The starting design is an antibody Fv modelled against RcsF from Pseudidiomarina sediminum, with its VH loops making most of the contacts and VL adding others.

Target: MRLWLAALVALGSLAGCATVPESIPAGELERASQVEFIQPYELSRTDVSFTHLGTVYGASCQSPLASEKASQQVAMIRLKLATLEQQGNRVVFKRCEQNGEGSCSSGWRCEGEAYQMNPLR

Starting design: VH: EVQLQQSGPELVKPGASVKMSCKASGYTFTIAVVNWVKQSHGKSLEWIGRIIYFIDDIFYNQKFKGKATLTVDKSSRTAHMELRSLTSADSALYFCVRLEKSRRRVRDYWGQGTTVTVSS VL: DILLTQSPAILSVSPGERVSFSCRASQSIKKFLHWYQQRTNGSPRLVIKYSSRLESGIPSRFSGSGSGTDFTLSINSVESEDIADYYCQQDKNELQTFGGGTKLEIK

Computed backbone of the complex, before any changes:
């Protein structure tokens, strides 16, 4: 569940807390845990079925009045939430860019491809 | 049943390029992953690379970077491989291997192969 | 690169004998090892996937075992239709590799 996030969090458990990143409610974090990042080569598996659901995005935006900076970590969590909203449980990460939407004083936007992975019947 | 049809044999001169195709017939399904394999002298198998057309993701075996180019025509759902700057070492049988869903199973299907002969 | 070493290069047996094919990986590939059969003038076809899972349509006399670095394909009682080259292949990571093959002959 947190292997992708563990790669980010293991490095940032002390250092990542130096900034005040945008927070995500605990309930949203639990929902995001239903989605796992996978590598592209895993789509070649023949012991499960993958259904492509489309491109998904996650964003983090610091509004002009907010003290909380945009966070790549938050944008990636929202990428999982966007995947879940498409009824997906797996997402292939493509990229994150540090250029949010136009009204953001700082921003992150992450892109991925959503999938539903199911056992074979 | 899913059947893969590869384009016919190619007899080409050194230095030229060749582009071969791979199309699924029977039950037409959304292809996700297409691999290409070189078989030299009827024996050794070498994986060239794969393309996942939904995400435009391509991975090449380092040995074939610059030699092979993988593409998919999404409208016709036909996979292509182009080999450039051909030499006698490129003479081989080339397989496409496609991941396809047929009814309730997922498996790799192999084409019949495309023979490339490079002669001076 | 993960090297797959198959041995022996040639197996010569009588019909009805049990045979085993060996494949050794240069590093652990867990169970991401697959076995292919290629008859003369044919395309490779999958026999065993994920070390031990028999592919649909393959006779039950075929079986596979192993995990990590050492893998075995077995045929309980060889039949003439089993004359072929057998390859192991791994796809644990992005780069896939094949073994050099083992030829099965009937005496």
């Amino acid at each position: 569940m947190r292997l992708w996030l563990a790669a980010l969090v293991a490095l940032g458990s002390l250092a990542g807390c130096a900034t005040v990143p945008e927070s995500i409610p605990a309930g949203e974090l639990e929902r995001a845990s239903q989605v796992e990042f996978i590598q592209p080569y895993e789509l070649s598996r023949t012991d499960v079925s993958f259904t492509h659901l489309g491109t998904v995005y996650g964003a983090s935006c610091q509004s002009p009045l907010a003290s909380e900076k945009a966070s790549q970590q938050v944008a990636m969590i929202r990428l999982k939430l966007a995947t879940l909203e498409q009824q997906g449980n797996r997402v292939v990460f493509k990229r994150c860019e540090q250029n949010g939407e136009g009204s953001c004083s700082s921003g992150w936007r992450c892109e991925g491809e959503a999938y539903q992975m199911n056992p074979l019947r | 049943e899913v059947q893969l049809q590869q384009s016919g044999p190619e007899l080409v001169k050194p230095g030229a390029s060749v582009k071969m195709s791979c199309k699924a017939s029977g039950y037409t399904f959304t292809i996700a992953v297409v691999n290409w394999v070189k078989q030299s002298h009827g024996k050794s198998l070498e994986w060239i690379g794969r393309i996942i057309y939904f995400i435009d993701d391509i991975f090449y075996n380092q040995k074939f970077k610059g030699k092979a180019t993988l593409t998919v025509d999404k409208s016709s759902r036909t996979a292509h491989m182009e080999l450039r700057s051909l030499t006698s070492a490129d003479s081989a049988l080339y397989f496409c291997v496609r991941l396809e869903k047929s009814r309730r199973r997922v498996r790799d299907y192999w084409g019949q192969g495309t023979t490339v002969t490079v002669s001076s | 690169d993960i090297l797959l070493t198959q041995s022996p290069a040639i197996l010569s047996v009588s019909p009805g004998e049990r045979v085993s094919f060996s494949c050794r990986a240069s590093q652990s590939i867990k169970k991401f090892l697959h076995w292919y059969q290629q008859r003369t003038n044919g395309s490779p076809r999958l026999v065993i996937k994920y070390s031990s899972r028999l592919e649909s349509g393959i006779p039950s006399r075929f079986s596979g075992s192993g995990s990590g670095t050492d893998f075995t394909l077995s045929i309980n009682s060889v039949e003439s239709e089993d004359i072929a080259d057998y390859y192991c292949q791994q796809d644990k990571n992005e780069l896939q590799t094949f073994g050099g093959g083992t030829k099965l002959e009937i005496k």

Numbering is sequential along each chain. Binder residues are marked VH or VL, and unmarked residues belong to the target. VH V33, I52 and L99 rest against a helix bearing the target's P40, L43 and S44, while VH V106 and VL K49 and Y50 meet the following loop at T46. All structures and binding effects here are computed, and only experiments could confirm them.

## Mutant 1

Does VH V106A gain or lose affinity? It is predicted to lose a great deal. This CDR-H3 valine lies against T46, S49 and L120, and with alanine no reliable pose emerges. Removing two methyl groups probably leaves that patch underfilled. The starting sequence remains our working design.

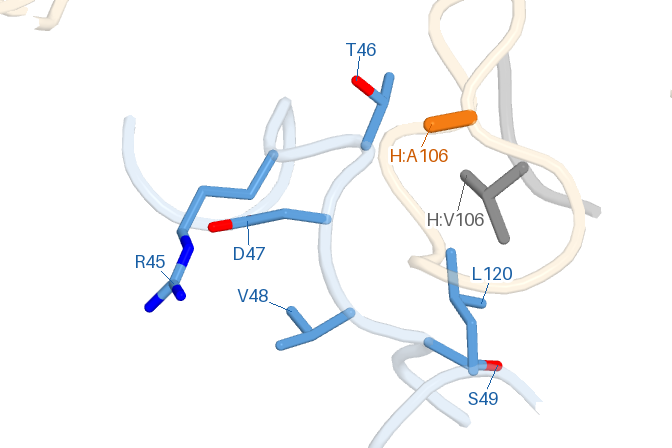
VH V106A beside target R45, T46, D47, V48, S49 and L120, with the old side chain gray, the new one orange and the target's residues blue. The close-ups each come from a single predicted structure, whose polar contacts are dashed; the discussion ignores those that don't recur across predictions.

## Mutant 2

Do VH K101H, VH S102G and VL F32Y improve binding? Yes, an improvement is predicted, and all three enter the working design. VH K101 only grazes S49 and T51, whereas histidine hydrogen-bonds to the backbone of L43 and F50 and leans on F50. VH G102 picks up slight contact, VL position 32 still makes no steady contact, and VH R104 gains a backbone hydrogen bond with S49 as VH I55 loses one with K94. Histidine's compact polar ring plausibly suits exposed backbone, but no replacement is tested alone.

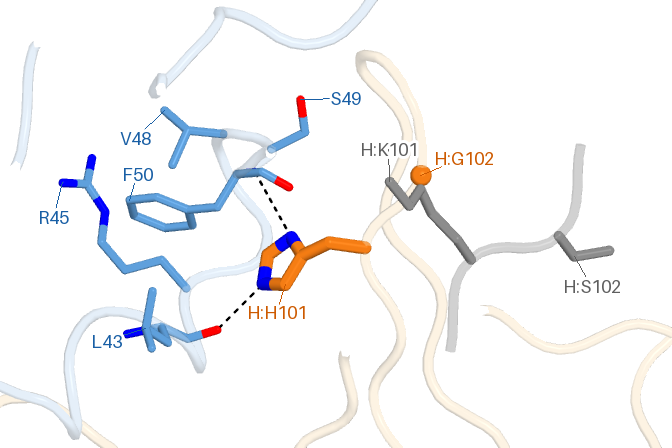
VH K101H and S102G near target L43, R45, V48, S49 and F50.

## Mutant 3

Following VH I31L, F54I and R103P, how does binding compare with the working design? It is computed to be far worse, with no dependable pose. VH I31 and F54 both touch H52 beforehand, while VH R103 only brushes S49. Reshaping both neighbours of H52 may spoil the fit, or proline may distort CDR-H3.

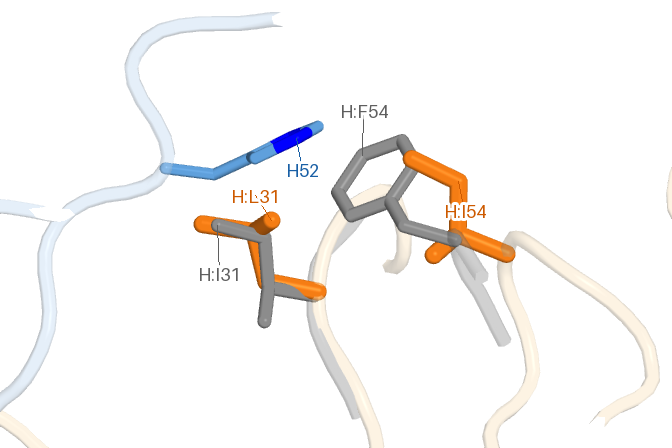
VH I31L and F54I beside target H52.

## Mutant 4

What are VH I31L, R50K and R104M likely to do to binding? They are expected to diminish it sharply, leaving the placement uncertain. VH I31 meets H52, and VH R50 skims P40 and Y41. VH R104 does more, lying along N118, L120 and R121 and hydrogen-bonding with S49, P119 and R121. Methionine cannot supply arginine's side-chain bond to the P119 backbone, which may be part of the cost.

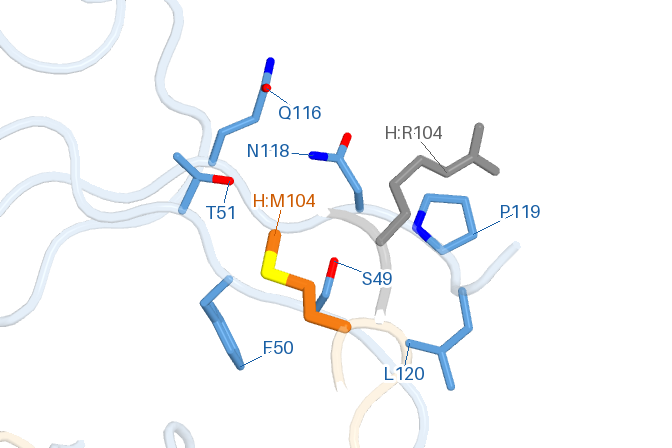
VH R104M near target S49, N118, P119 and L120.

## Mutant 5

Is the mutant with VH V33N, F54V and R104P worse at binding? Yes, far worse in the prediction, and no convincing complex forms. Asparagine puts a polar group by hydrophobic L43, valine shortens the reach toward H52, and proline removes both the arginine side chain and a backbone NH near the target's tail. Any could be responsible.

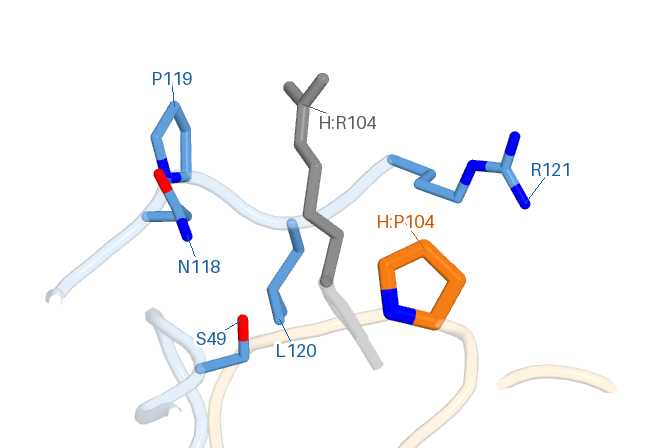
VH R104P near target S49 and N118 through R121.

## Mutant 6

With VH F54L, VH G102F and VL R53K, is affinity gained or lost? Predicted affinity drops steeply, and the pose becomes unreliable. VH F54 originally rests on H52, while VH G102 lies close to S49 and F50, and VL R53 hardly reaches D47. A phenyl ring may not fit where glycine sits, though this mutant cannot isolate that effect.

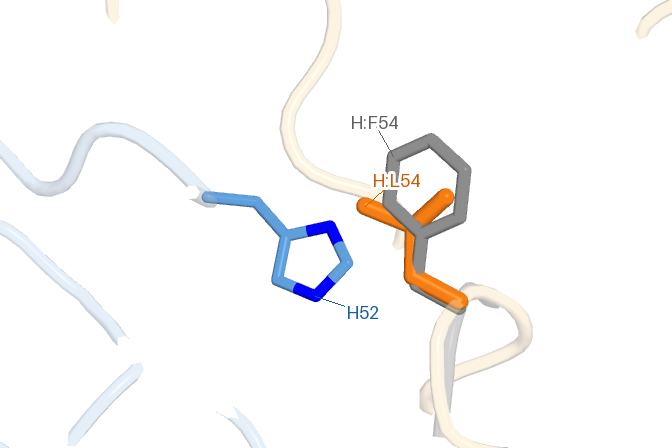
VH F54L beside target H52.

## Mutant 7

Does VH I31T represent an improvement? No, it is a predicted regression. Isoleucine in CDR-H1 rests on H52, but threonine holds no steady contact. Other contacts shift too: VH H101 trades its bond to the F50 backbone for one to that of R45. This single replacement suggests that H52 prefers a nonpolar neighbour here.

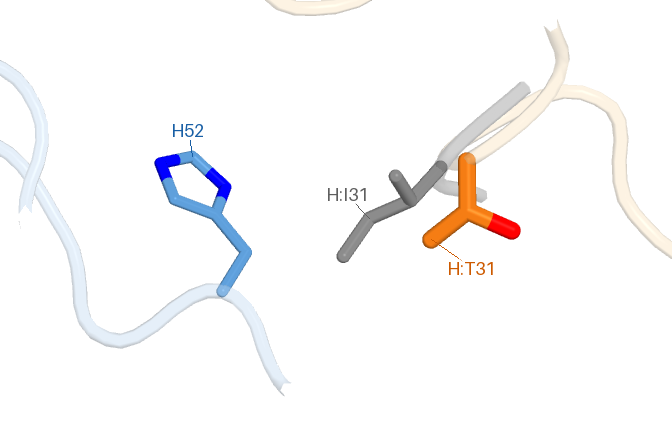
VH I31T beside target H52.

## Mutant 8

After VH F54R, VH D57N and VL Y50F, how does the binder compare? Modelled binding is much worse, without a trustworthy pose. The replacements bring positive charge toward H52, remove negative charge beside P40, and delete the tyrosine hydroxyl that can bond to the T46 backbone. Their separate costs are unknown.

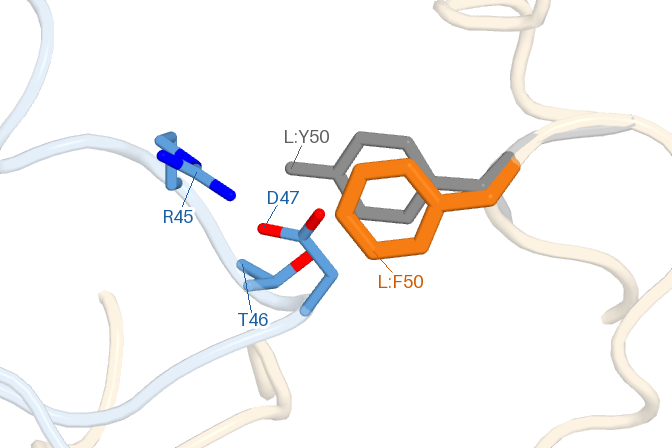
VL Y50F near target R45, T46 and D47.

## Mutant 9

What should we expect from VH I52E, VH D57N and VL E94D? Expect much weaker binding, with no clear docking position. VH I52 covers P40 and L43, a nonpolar surface where burying glutamate would probably be costly. The other replacements alter the residues touching P40 and Y41 and may also contribute.

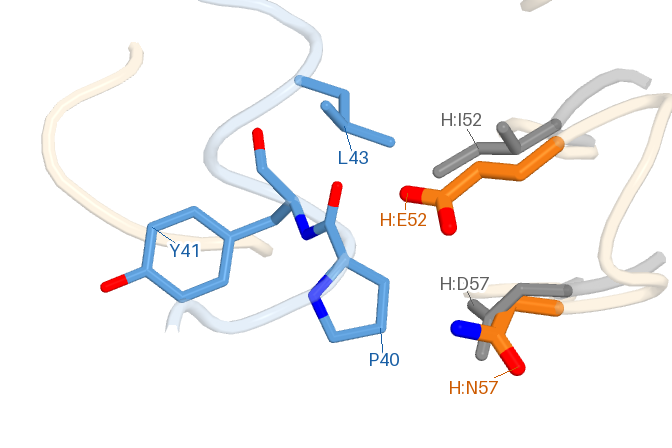
VH I52E and D57N near target P40, Y41 and L43.

## Mutant 10

Do VH R50L, VH R104N and VL E94R make binding worse? Yes, the computed loss is large, and the binder's position is unresolved. Asparagine may be too short to reproduce VH R104's contacts along the tail. Meanwhile VL E94R reverses a charge beside Y41, and VH R50L removes another nearby.

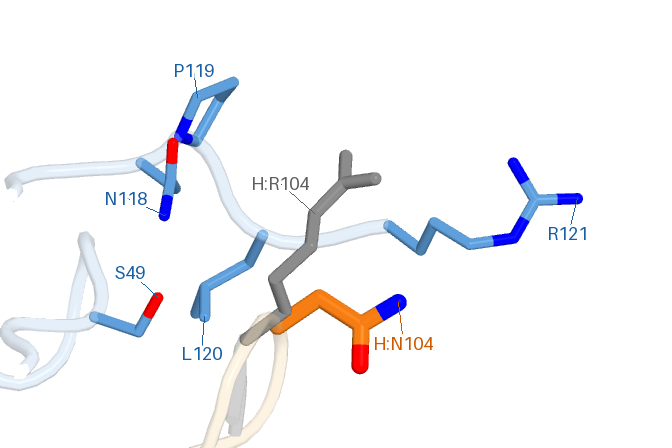
VH R104N near target S49 and N118 through R121.

## Mutant 11

Does affinity rise or fall with VH I52K, I55K and D57A? It is predicted to fall heavily, with no credible pose. All three original residues touch P40, with VH I52 also on L43 and VH I55 on E113. Lysine might seem a good partner for E113, but two new charges probably suit this largely nonpolar patch poorly.

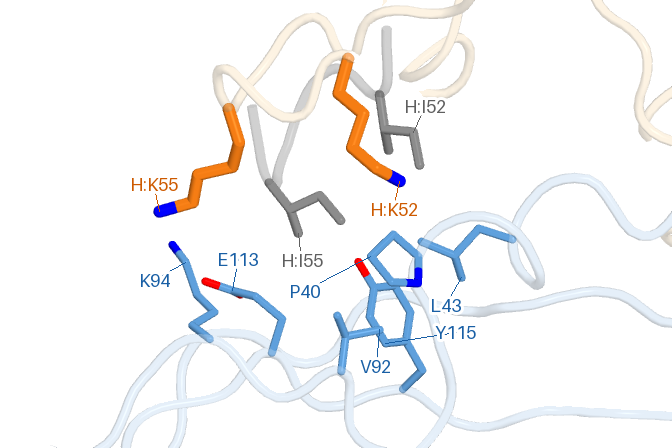
VH I52K and I55K near target P40, L43, V92, K94, E113 and Y115.

## Mutant 12

Are VH I31V, I55V and R105H an improvement? Yes, predicted binding improves, and the working design takes all three. VH V31 keeps H52 and adds F50 and Y115. VH V55 leaves P40, keeps E113 and gains L43, V92 and Y115, while neighbouring VH F54 forms a backbone hydrogen bond with K94. VH H105, like the arginine before it, scarcely meets S49 and L120. The smaller valines may let the loops settle closer to the target's strands, though the credit belongs to the set.

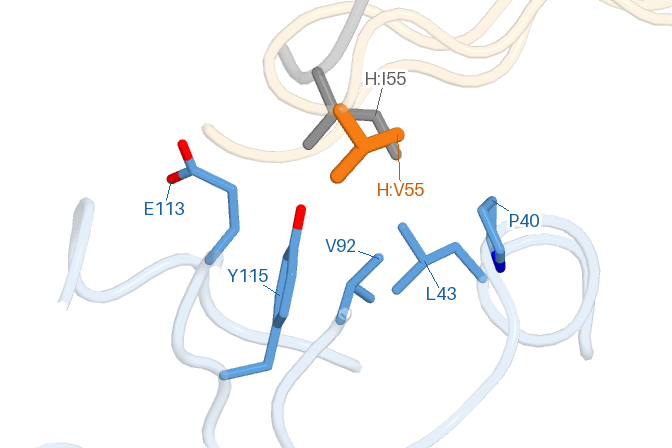
VH I55V among target P40, L43, V92, E113 and Y115.

## Mutant 13

Following VH F54G, VH L99R and VL R53K, how does binding compare with this new working design? It is modelled as worse. Glycine gives up the packing on H52 and the bond with K94. VH R99 keeps T46 and bonds to the S44 backbone, while VL K53 loses a faint contact with D47. The new bond apparently cannot offset the losses, which include VH V33's contact with L43.

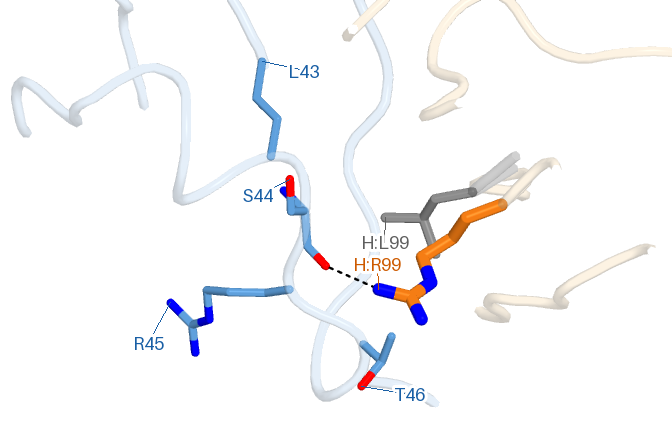
VH L99R near target L43 through T46.

## Mutant 14

What is VH F54I alone likely to do? It is predicted to enhance binding, and it joins the working design. Isoleucine retains H52 and the backbone bond with K94 while adding E113. VH V55 now reaches P40 and VH D56 forms a salt bridge with R95, although VH V31 loses F50. A compact branched side chain seems to seat CDR-H2 better. Mutant 3 carries this same replacement, so its loss probably reflects its other replacements or the earlier background.

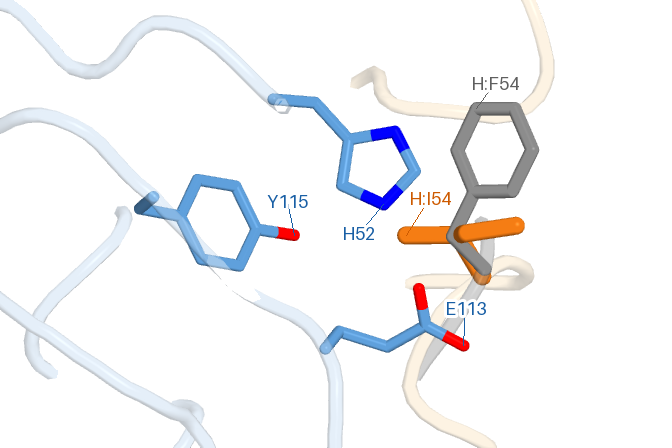
VH F54I near target H52, E113 and Y115.

## Mutant 15

Is binding worse with VH D57V, L99A and G102N? Yes, it is computed to be far worse, and no pose can be trusted. Alanine removes most of the side chain covering S44 and T46, valine changes the contact with P40, and asparagine replaces a flexible glycine near S49. Lost packing and loop strain are both plausible causes.

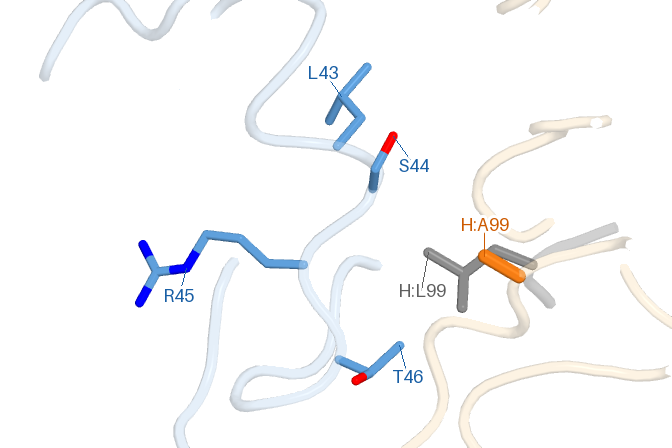
VH L99A near target L43 through T46.

## Mutant 16

Does the mutant with VH V55L, R103P and V106A gain or lose affinity? It loses predicted affinity. VH L55 lets go of L43, VH A106 lets go of L120, and VH P103 still only brushes S49. The VH I54 bond with K94 and the VH D56 bridge to R95 also disappear. A pose survives here, unlike with VH V106A in mutant 1, perhaps because the rest of the interface now offers more support.

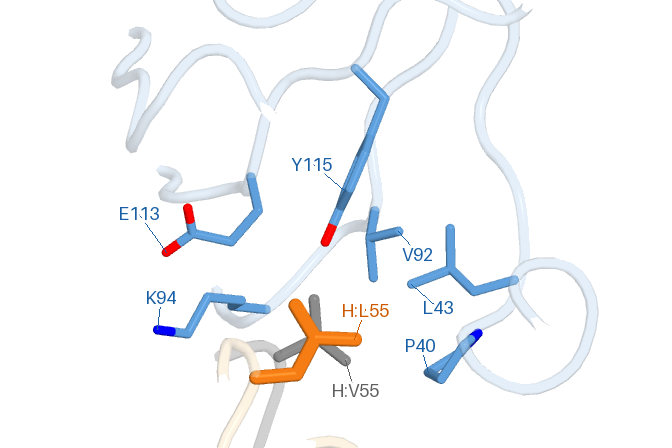
VH V55L among target P40, L43, V92, K94, E113 and Y115.

## Mutant 17

Does VH V55F improve binding? No, the prediction is a regression. Phenylalanine keeps valine's partners and adds K94 and Y115, but its neighbours suffer: VH I52 loses L43, and VH I54 loses both H52 and the bond with K94. The ring probably props the loop away from the surface.

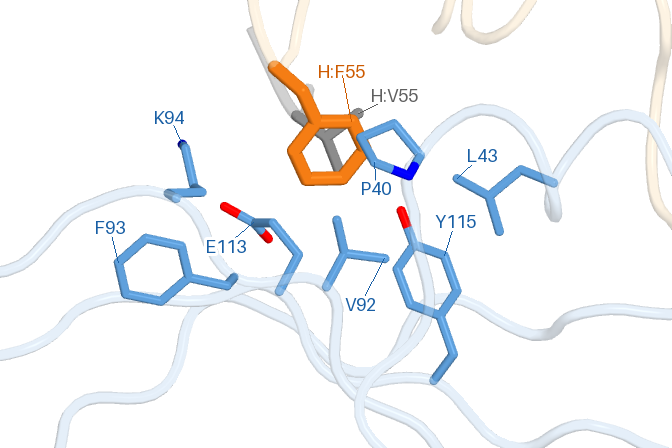
VH V55F among target P40, L43, V92, K94, E113 and Y115.

## What the target wants

The best design overall is mutant 14, carrying VH I31V, F54I, I55V, K101H, S102G and R105H with VL F32Y. Its predicted binding is far better than the start's, with moderate confidence in the modelled interface.

Final design: VH: EVQLQQSGPELVKPGASVKMSCKASGYTFTVAVVNWVKQSHGKSLEWIGRIIYIVDDIFYNQKFKGKATLTVDKSSRTAHMELRSLTSADSALYFCVRLEHGRRHVRDYWGQGTTVTVSS VL: DILLTQSPAILSVSPGERVSFSCRASQSIKKYLHWYQQRTNGSPRLVIKYSSRLESGIPSRFSGSGSGTDFTLSINSVESEDIADYYCQQDKNELQTFGGGTKLEIK

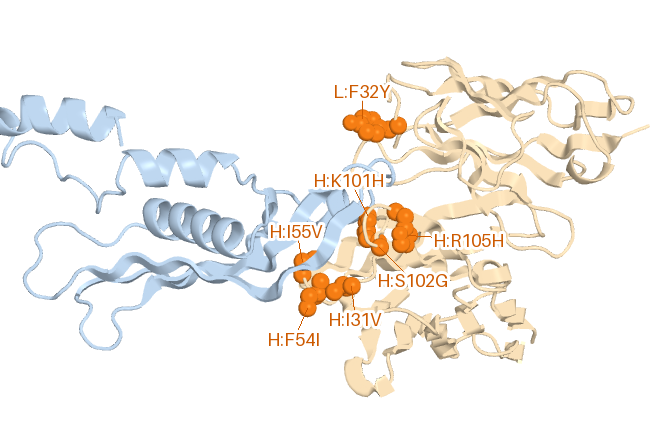
The final complex, with the target pale blue, the binder pale orange and side chains that differ from the start as orange spheres.

The predictions favor compact, branched hydrophobic side chains over the target's helix and adjoining strands: VH V31 and I54 at H52, and VH I52 and V55 at P40 and L43. Beside them, acidic VH D56 pairs with K94 and R95, while VH L99 and V106 supply nonpolar bulk around T46.

Exposed target backbone appears to want hydrogen-bonding partners: VH H101 for L43 and F50, VH R104 for the tail, and VL K49 and Y50 for T46. None of these is tested alone.

Single replacements argue against threonine at VH 31, an aromatic ring at VH 55 and alanine at VH 106. Less directly, the combined mutants disfavor charges at VH 52 and 55, larger residues in place of VH G102, and giving up VH R104.